# A nanobody against a TonB C-terminal domain-containing protein

The target is a TonB C-terminal domain-containing protein: MPVKYLGWLVEIIYLDQSGKITKRRIQVKSIRSGLINADDLLSGQPRTFKESGLLAWLPIKTVGEGA

The starting nanobody, numbered sequentially along its chain: QVQLVESGGGLVQAGGSLTLSCVASGRTSSIDFNGWFRQAPGKEREFVAAIVPSWGSTNYADSVKGRFTISRDDAKNTVYLQMNSLKPEETAVYYCAAGLDLTGSVYWEGIIYWGQGTQVTVSS

This is the structural model for those sequences.
């Protein structure tokens, strides 16, 4: 995933280590060293994604507006 | 249900080209994700390419960028993988996959269907 999507809301298709493929919406917090740290919007919890498991992405919008 | 059948594998010399096909049948209108994966002997299955038509996007593993092209013919329910400039280390069984989006929601665990695989052998 390009680093320009740092801070974006992004929809992703992701292959996890168990072999499951999921579609989820995330808020990207950091992209470094082959890892993406993000908030998983479904659970509201932070989660780390491996770039090697990232099959596709769709940037939705920048997120930086107050609550 | 969706059934996937790969074809187009075979033996090719290094530097050569092959086109793989994956024909889908069944409930194909719900397919939102198509992908190609490969597995070499003694290795884990690895991602090769993906196409998400509703997003207008394709994605490739770094090792194949610029040499492989994924495409889709909706009228034939067929996904293609054009492989150019093949290398011996790309010898593997190639699998197509399809992910179904039954809800159109922002989150789902996809229903994923896999083909039986087609062998690609690249000789040096």
């Amino acid at each position: 995933m390009p680093v320009k999507y740092l801070g974006w809301l992004v929809e992703i298709i992701y292959l996890d280590q168990s072999g499951k493929i999921t579609k989820r919406r995330i808020q990207v917090k950091s992209i470094r060293s082959g890892l993406i740290n993000a908030d998983d919007l479904l659970s509201g919890q932070p989660r780390t994604f491996k770039e090697s498991g990232l099959l596709a992405w769709l940037p939705i919008k920048t997120v930086g507006e107050g609550a | 249900q969706v059934q996937l059948v790969e074809s187009g594998g075979g033996l090719v010399q290094a530097g050569g080209s092959l086109t793989l096909s994956c024909v889908a049948s069944g409930r194909t209108s719900s397919i939102d994700f198509n992908g190609w994966f490969r597995q070499a002997p003694g290795k884990e299955r690895e991602f090769v390419a993906a196409i998400v038509p509703s997003w207008g996007s394709t994605n490739y593993a770094d090792s194949v960028k610029g040499r492989f092209t994924i495409s889709r013919d909706d009228a034939k329910n067929t996904v293609y993988l054009q492989m150019n400039s093949l290398k011996p280390e790309e010898t593997a069984v190639y699998y197509c996959a399809a992910g179904l989006d039954l809800t159109g929601s922002v989150y789902w665990e996809g229903i994923i269907y896999w083909g039986q695989g087609t062998q690609v052998t690249v000789s040096s």

All structures and outcomes here are computed predictions, with no assay behind them.

## CDR2 and CDR3

The first variant carries V52I and N59M in CDR2. V52 rests on target I13, while N59 touches target L55 and W57 and hydrogen-bonds to the L55 backbone. It would seem that the pair leaves predicted affinity lower. No reliable pose emerges, but methionine cannot reproduce asparagine's hydrogen bond, which may contribute.

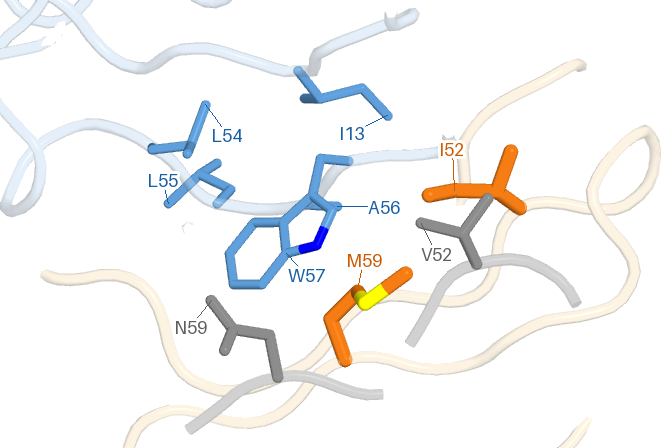
V52I and N59M, with old side chains gray, new ones orange, and target I13, L55, W57 and neighbours blue. Only one of the repeated predictions is pictured each time, with dashes for its possible hydrogen bonds; the text follows the consensus of the predictions, so the two can differ.

Y107V and W108L shrink two CDR3 aromatics. Y107 lies against target R24 and L42; W108 touches target K23 and pairs with its backbone. This variant is predicted to gain affinity, and becomes the best design so far. The R24 and L42 contacts and backbone pairing survive. Binder V106 leaves target R25, but L102 reaches target I21 and T22, and G104 bonds to target K23, so less bulk may let the loop settle.

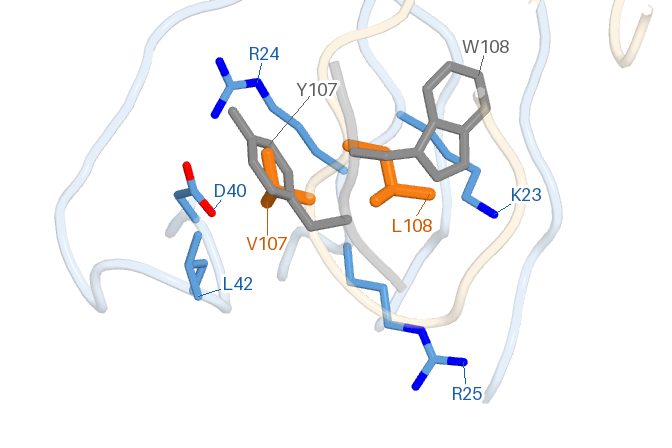
Y107V and W108L beside target K23, R24 and L42.

On that background come W55I and S105T. W55 spans target E11 to I13, K23 and A56 to L58, whereas S105 grazes target E11 and R25. The modelled interaction suffers badly. There is no dependable pose, but I suspect isoleucine cannot cover the indole's broad footprint.

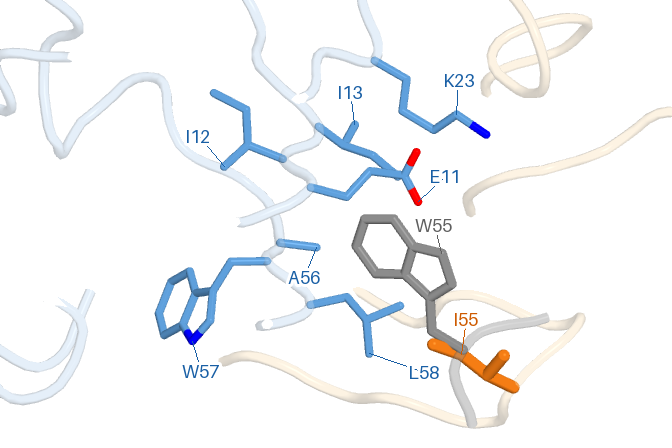
W55I laid onto the earlier pose, near target I13, K23 and W57.

V107Y restores tyrosine where valine meets target R24 and L42, and I111K replaces a residue skimming target I21. In a word, the prediction is neutral, and neither is kept. Tyrosine adds target T22, and lysine stays peripheral. This hints that W108L mattered more to the earlier gain, though I111K clouds the comparison.

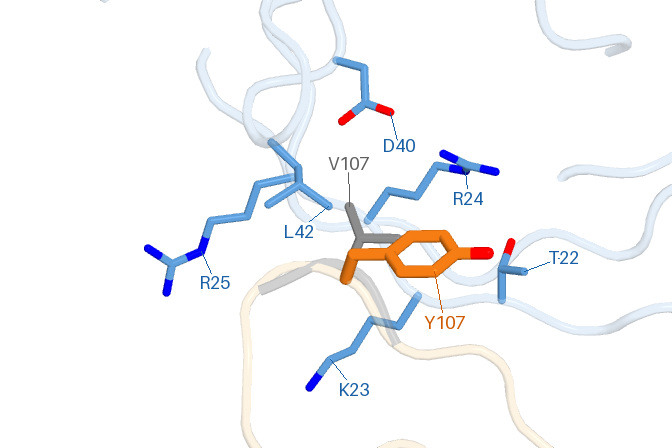
V107Y beside target T22, R24 and L42.

W55L and L102I alter the broad tryptophan contact and a leucine that touches target I13, I21 and T22 while its backbone bonds to target K23. Predicted affinity appears to end up far lower. The complex cannot be placed reliably; losing the large ring is again a plausible cause.

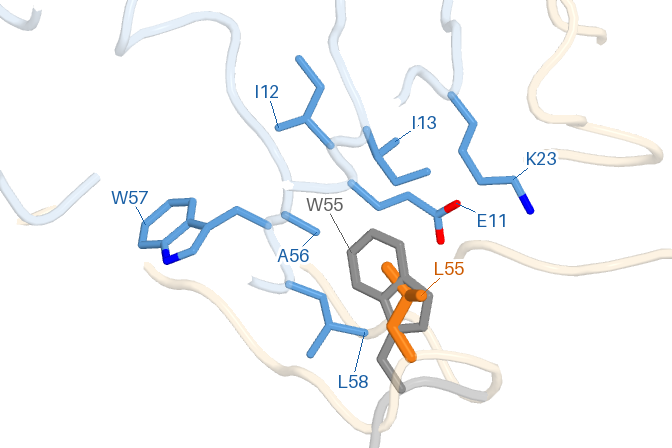
W55L among target I13, K23, W57 and L58.

N59S and G104M change residues that hydrogen-bond to target L55 and K23, respectively. This variant is expected to lose much affinity. Serine keeps its bond but leaves target W57. Methionine trades its bond for contact with target R25, and binder V107 loses target R24 and L42, suggesting a displaced loop.

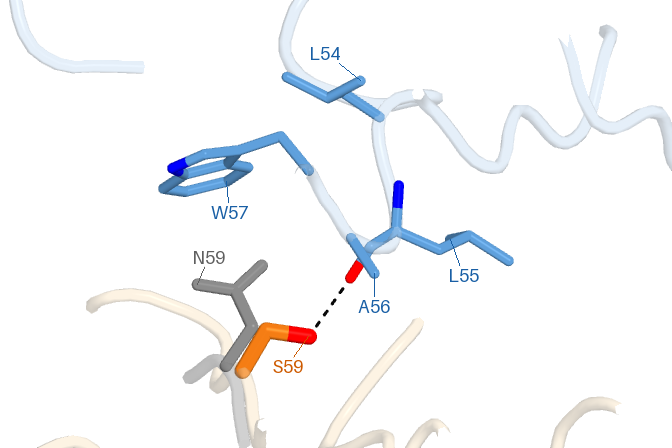
N59S beside target L54 to W57.

W55I now joins N59R, at two positions that share target W57. The computed interaction suffers heavily. Isoleucine retains only target L58. Arginine touches target L55 and W57 and bonds to the L54 backbone, apparently too little to replace the ring's packing.

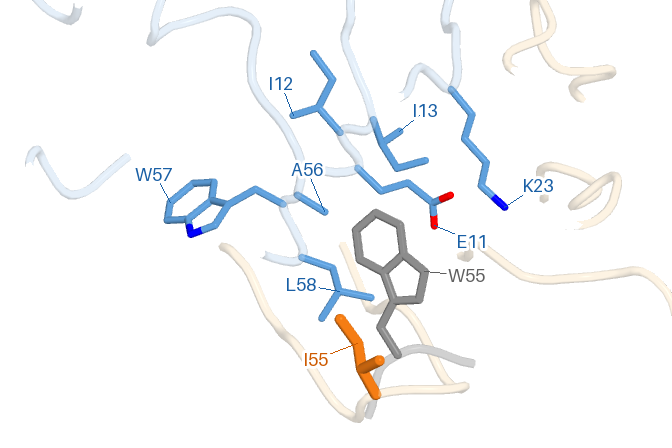
W55I with target E11 to I13, K23 and A56 to L58.

V52Y enlarges the residue on target I13, and E109M removes the charge paired with target K20. My summary of the prediction would be much worse. Without a trustworthy pose, I cannot separate possible crowding by tyrosine from the missing salt bridge.

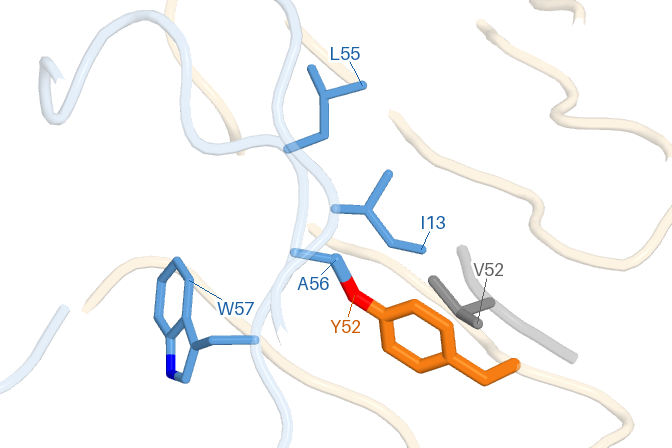
V52Y near target I13, L55 and W57.

## Along the target strand from K20 to R25

V107I adds a carbon against target R24 and L42, and I112V removes one against target I21. It would seem that these leave predicted affinity far lower. V112 holds its contact, but I107 disengages, and binder L102 and W114 lose target T22 and L15, respectively. Even conservative mutations may shift this loop.

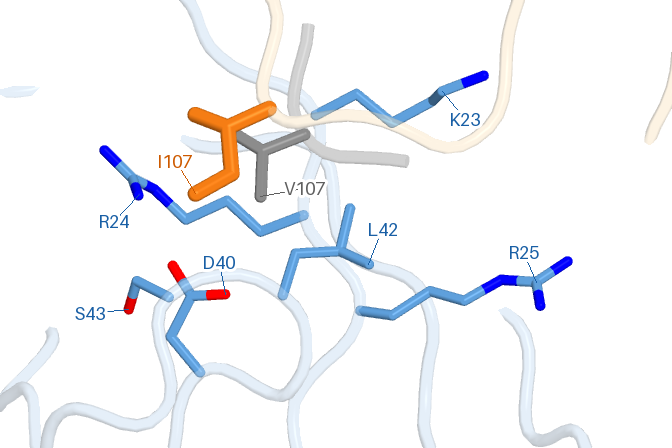
V107I near target R24, D40 and L42.

W55F and I112F put phenylalanine on the tryptophan's broad patch and beside target I21. The variant is predicted to lose substantial affinity. F55 keeps every partner but target I12, and F112 still meets I21. However, binder F37 loses target L15, and L102 loses target I21 and T22, so either ring might be unsettling the fit.

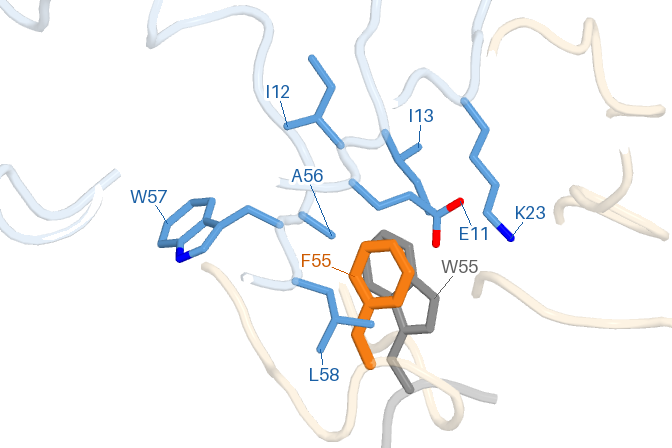
W55F among target I12, I13, K23 and W57.

L102W enlarges the leucine on target I13, I21 and T22, while I111V trims a marginal contact with I21. The modelled interaction suffers. Tryptophan adds packing against target K23, yet binder F37, V52 and E109 lose theirs against target L15, I13 and K20, respectively. The ring may fit at its neighbours' expense.

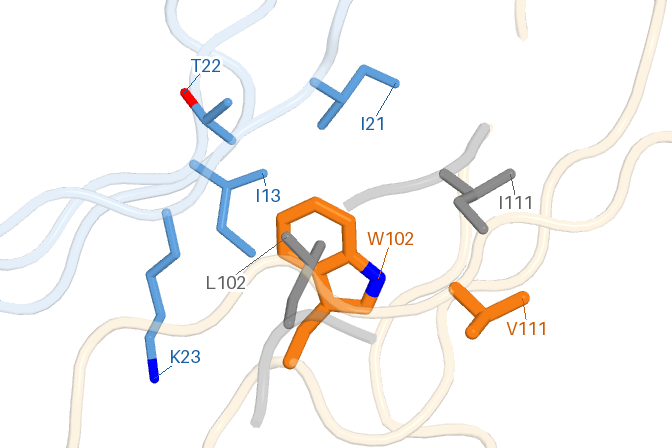
L102W and I111V beside target I13 and I21 to K23.

G99Y replaces a glycine that brushes target I21, and L102K puts charge at the leucine's largely hydrophobic site. In short, the prediction is much worse. Tyrosine engages target I21 and K23, but K102 finds no stable partner, and binder F37 and V52 lose their packing. Lysine probably suits this surface poorly.

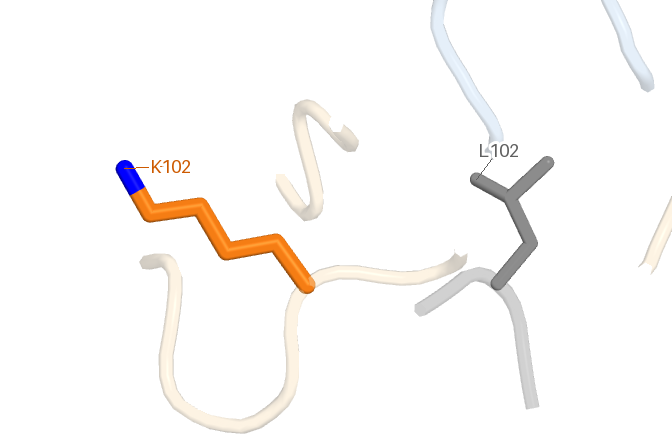
L102K, with the old binder laid onto the new pose and no target residue close enough to draw.

T103V and I111V change residues that only skim target K23 and I21. Predicted affinity seems to stay about where it was, and neither is carried forward. Both valines remain peripheral, which likely explains the tolerance.

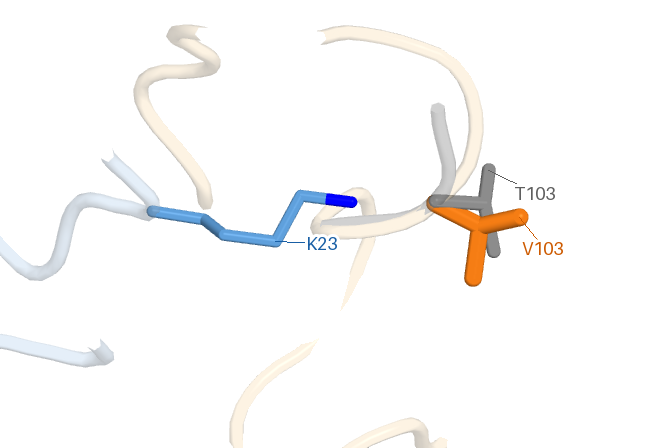
T103V beside target K23.

G99I adds a side chain near target I21, and V107Y replaces the valine on target R24 and L42. This variant is expected to lose affinity. I99 meets target I21 while binder L102 loses it and T22, suggesting competition for space. Y107 exchanges target L42 for T22.

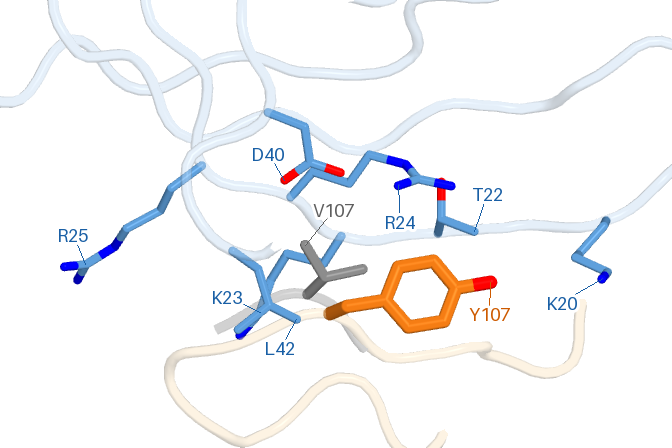
V107Y with target T22, R24 and L42.

## The surface around target I21 and K23

F33S removes a CDR1 ring bridging target I13, I21 and L55, and G99S adds a hydroxyl near I21. The predicted interaction suffers severely. No convincing pose results, but serine would presumably leave that hydrophobic cluster poorly covered.

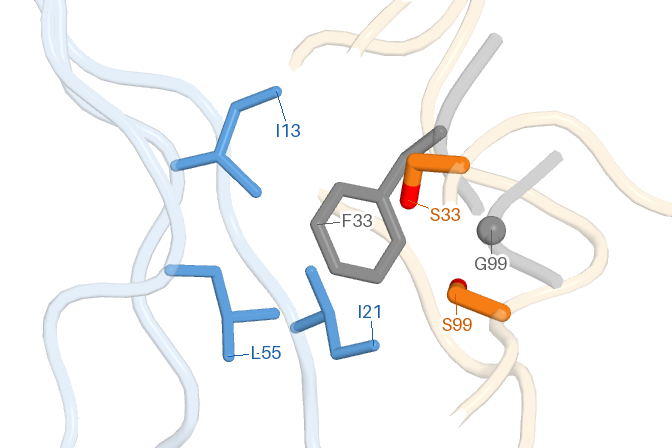
F33S and G99S near target I13, I21 and L55.

G99L adds bulk near target I21, and E109D shortens the acid paired with target K20. Summed up, the computed result is far worse. Aspartate keeps the salt bridge without the packing. L99 meets target I21, while binder L102 loses target I21, T22 and its K23 bond. New salt bridges from binder D32 and D101 to target K23 apparently cannot compensate.

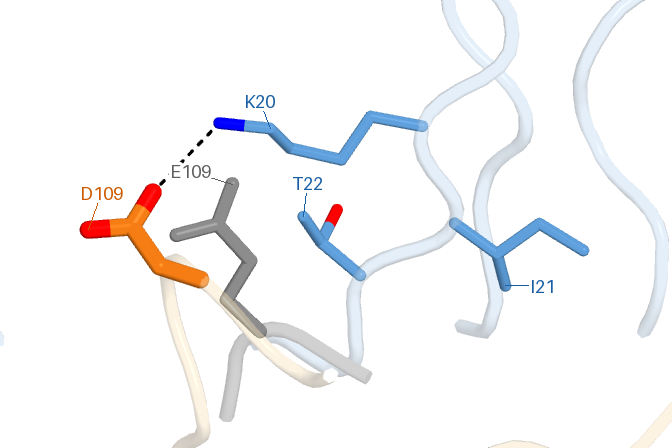
E109D beside target K20, I21 and T22.

L108I and G110S change the residues that pair backbone to backbone with target K23 and I21. It would seem that they leave modelled affinity far lower. Both bonds persist and serine adds another, so the local contacts do not explain it. Binder L102 loses target I21 and T22, and W114 loses target L15, perhaps through altered loop geometry.

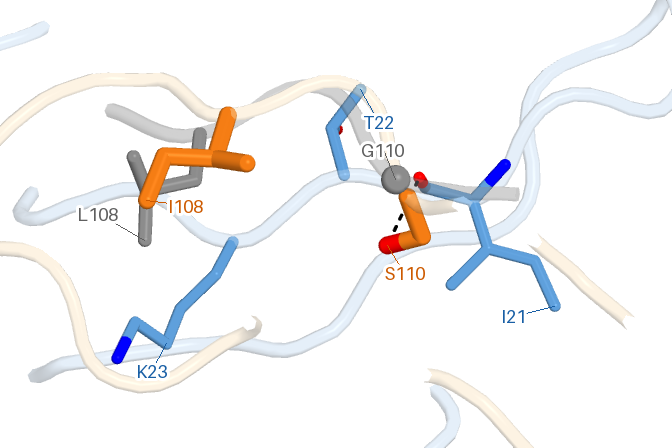
L108I and G110S along target I21 to K23.

L102W and L108F put aromatics in place of the leucine over target I21 and the one paired with target K23. The variant is predicted to lose a great deal of affinity. Both backbone bonds remain, but binder V52 and W114 come off target I13 and L15, respectively, again consistent with excess bulk.

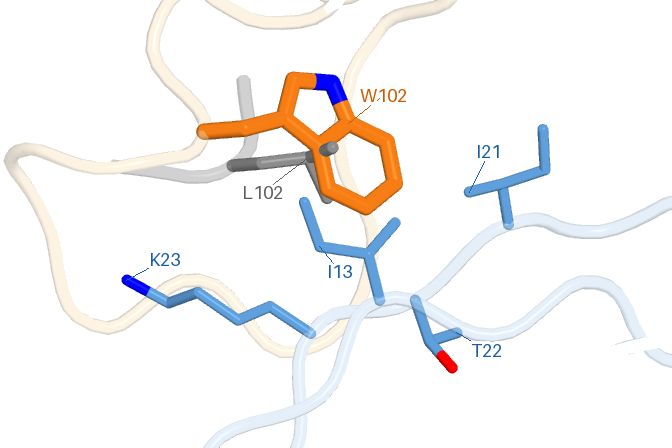
L102W beside target I13 and I21 to K23.

## The edges at target R24 and W57

S57I replaces a CDR2 serine with no stable partner, and V107E replaces the valine on target R24 and L42. The predicted interaction benefits, and both mutations are kept. Glutamate preserves that packing and forms a salt bridge with R24, despite the like charge of nearby target D40. Binder I57 only grazes target A56 and W57. The salt bridge is the likelier explanation, but neither mutation is tested alone.

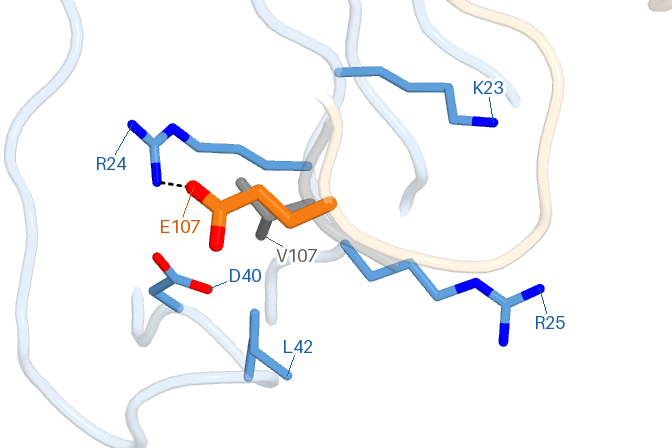
V107E among target R24, D40 and L42.

## What this target wants

The best design overall carries S57I, Y107E and W108L, and is predicted to bind far better than the start, with moderate confidence in its interface: QVQLVESGGGLVQAGGSLTLSCVASGRTSSIDFNGWFRQAPGKEREFVAAIVPSWGITNYADSVKGRFTISRDDAKNTVYLQMNSLKPEETAVYYCAAGLDLTGSVELEGIIYWGQGTQVTVSS

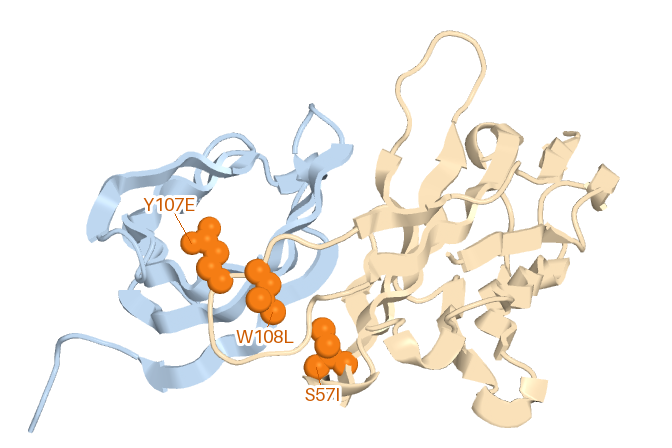
The final complex, with the target pale blue, the binder pale orange and side chains differing from the start as orange spheres.

Because mutations come in pairs, single-position preferences remain inferences. The predictions favor aromatic cover from binder F33, F37 and F47 around target L55, W114 on target L15, and especially W55, where every variant with a replacement fares far worse. Nearby, they favor a compact V52 on target I13 and N59 bonded to the target L55 backbone.

In CDR3, they favor L108 and G110 pairing with the target strand, L102 and I112 covering target I21, G104 bonding to target K23, and glutamates at 107 and 109 beside target R24 and K20. Binder positions 103 and 111 appear tolerant. The predictions argue against side chains at binder 99, aromatics at 108, and extra bulk or positive charge at 102. Above all, they disfavor new contacts that come at the cost of existing hydrophobic packing.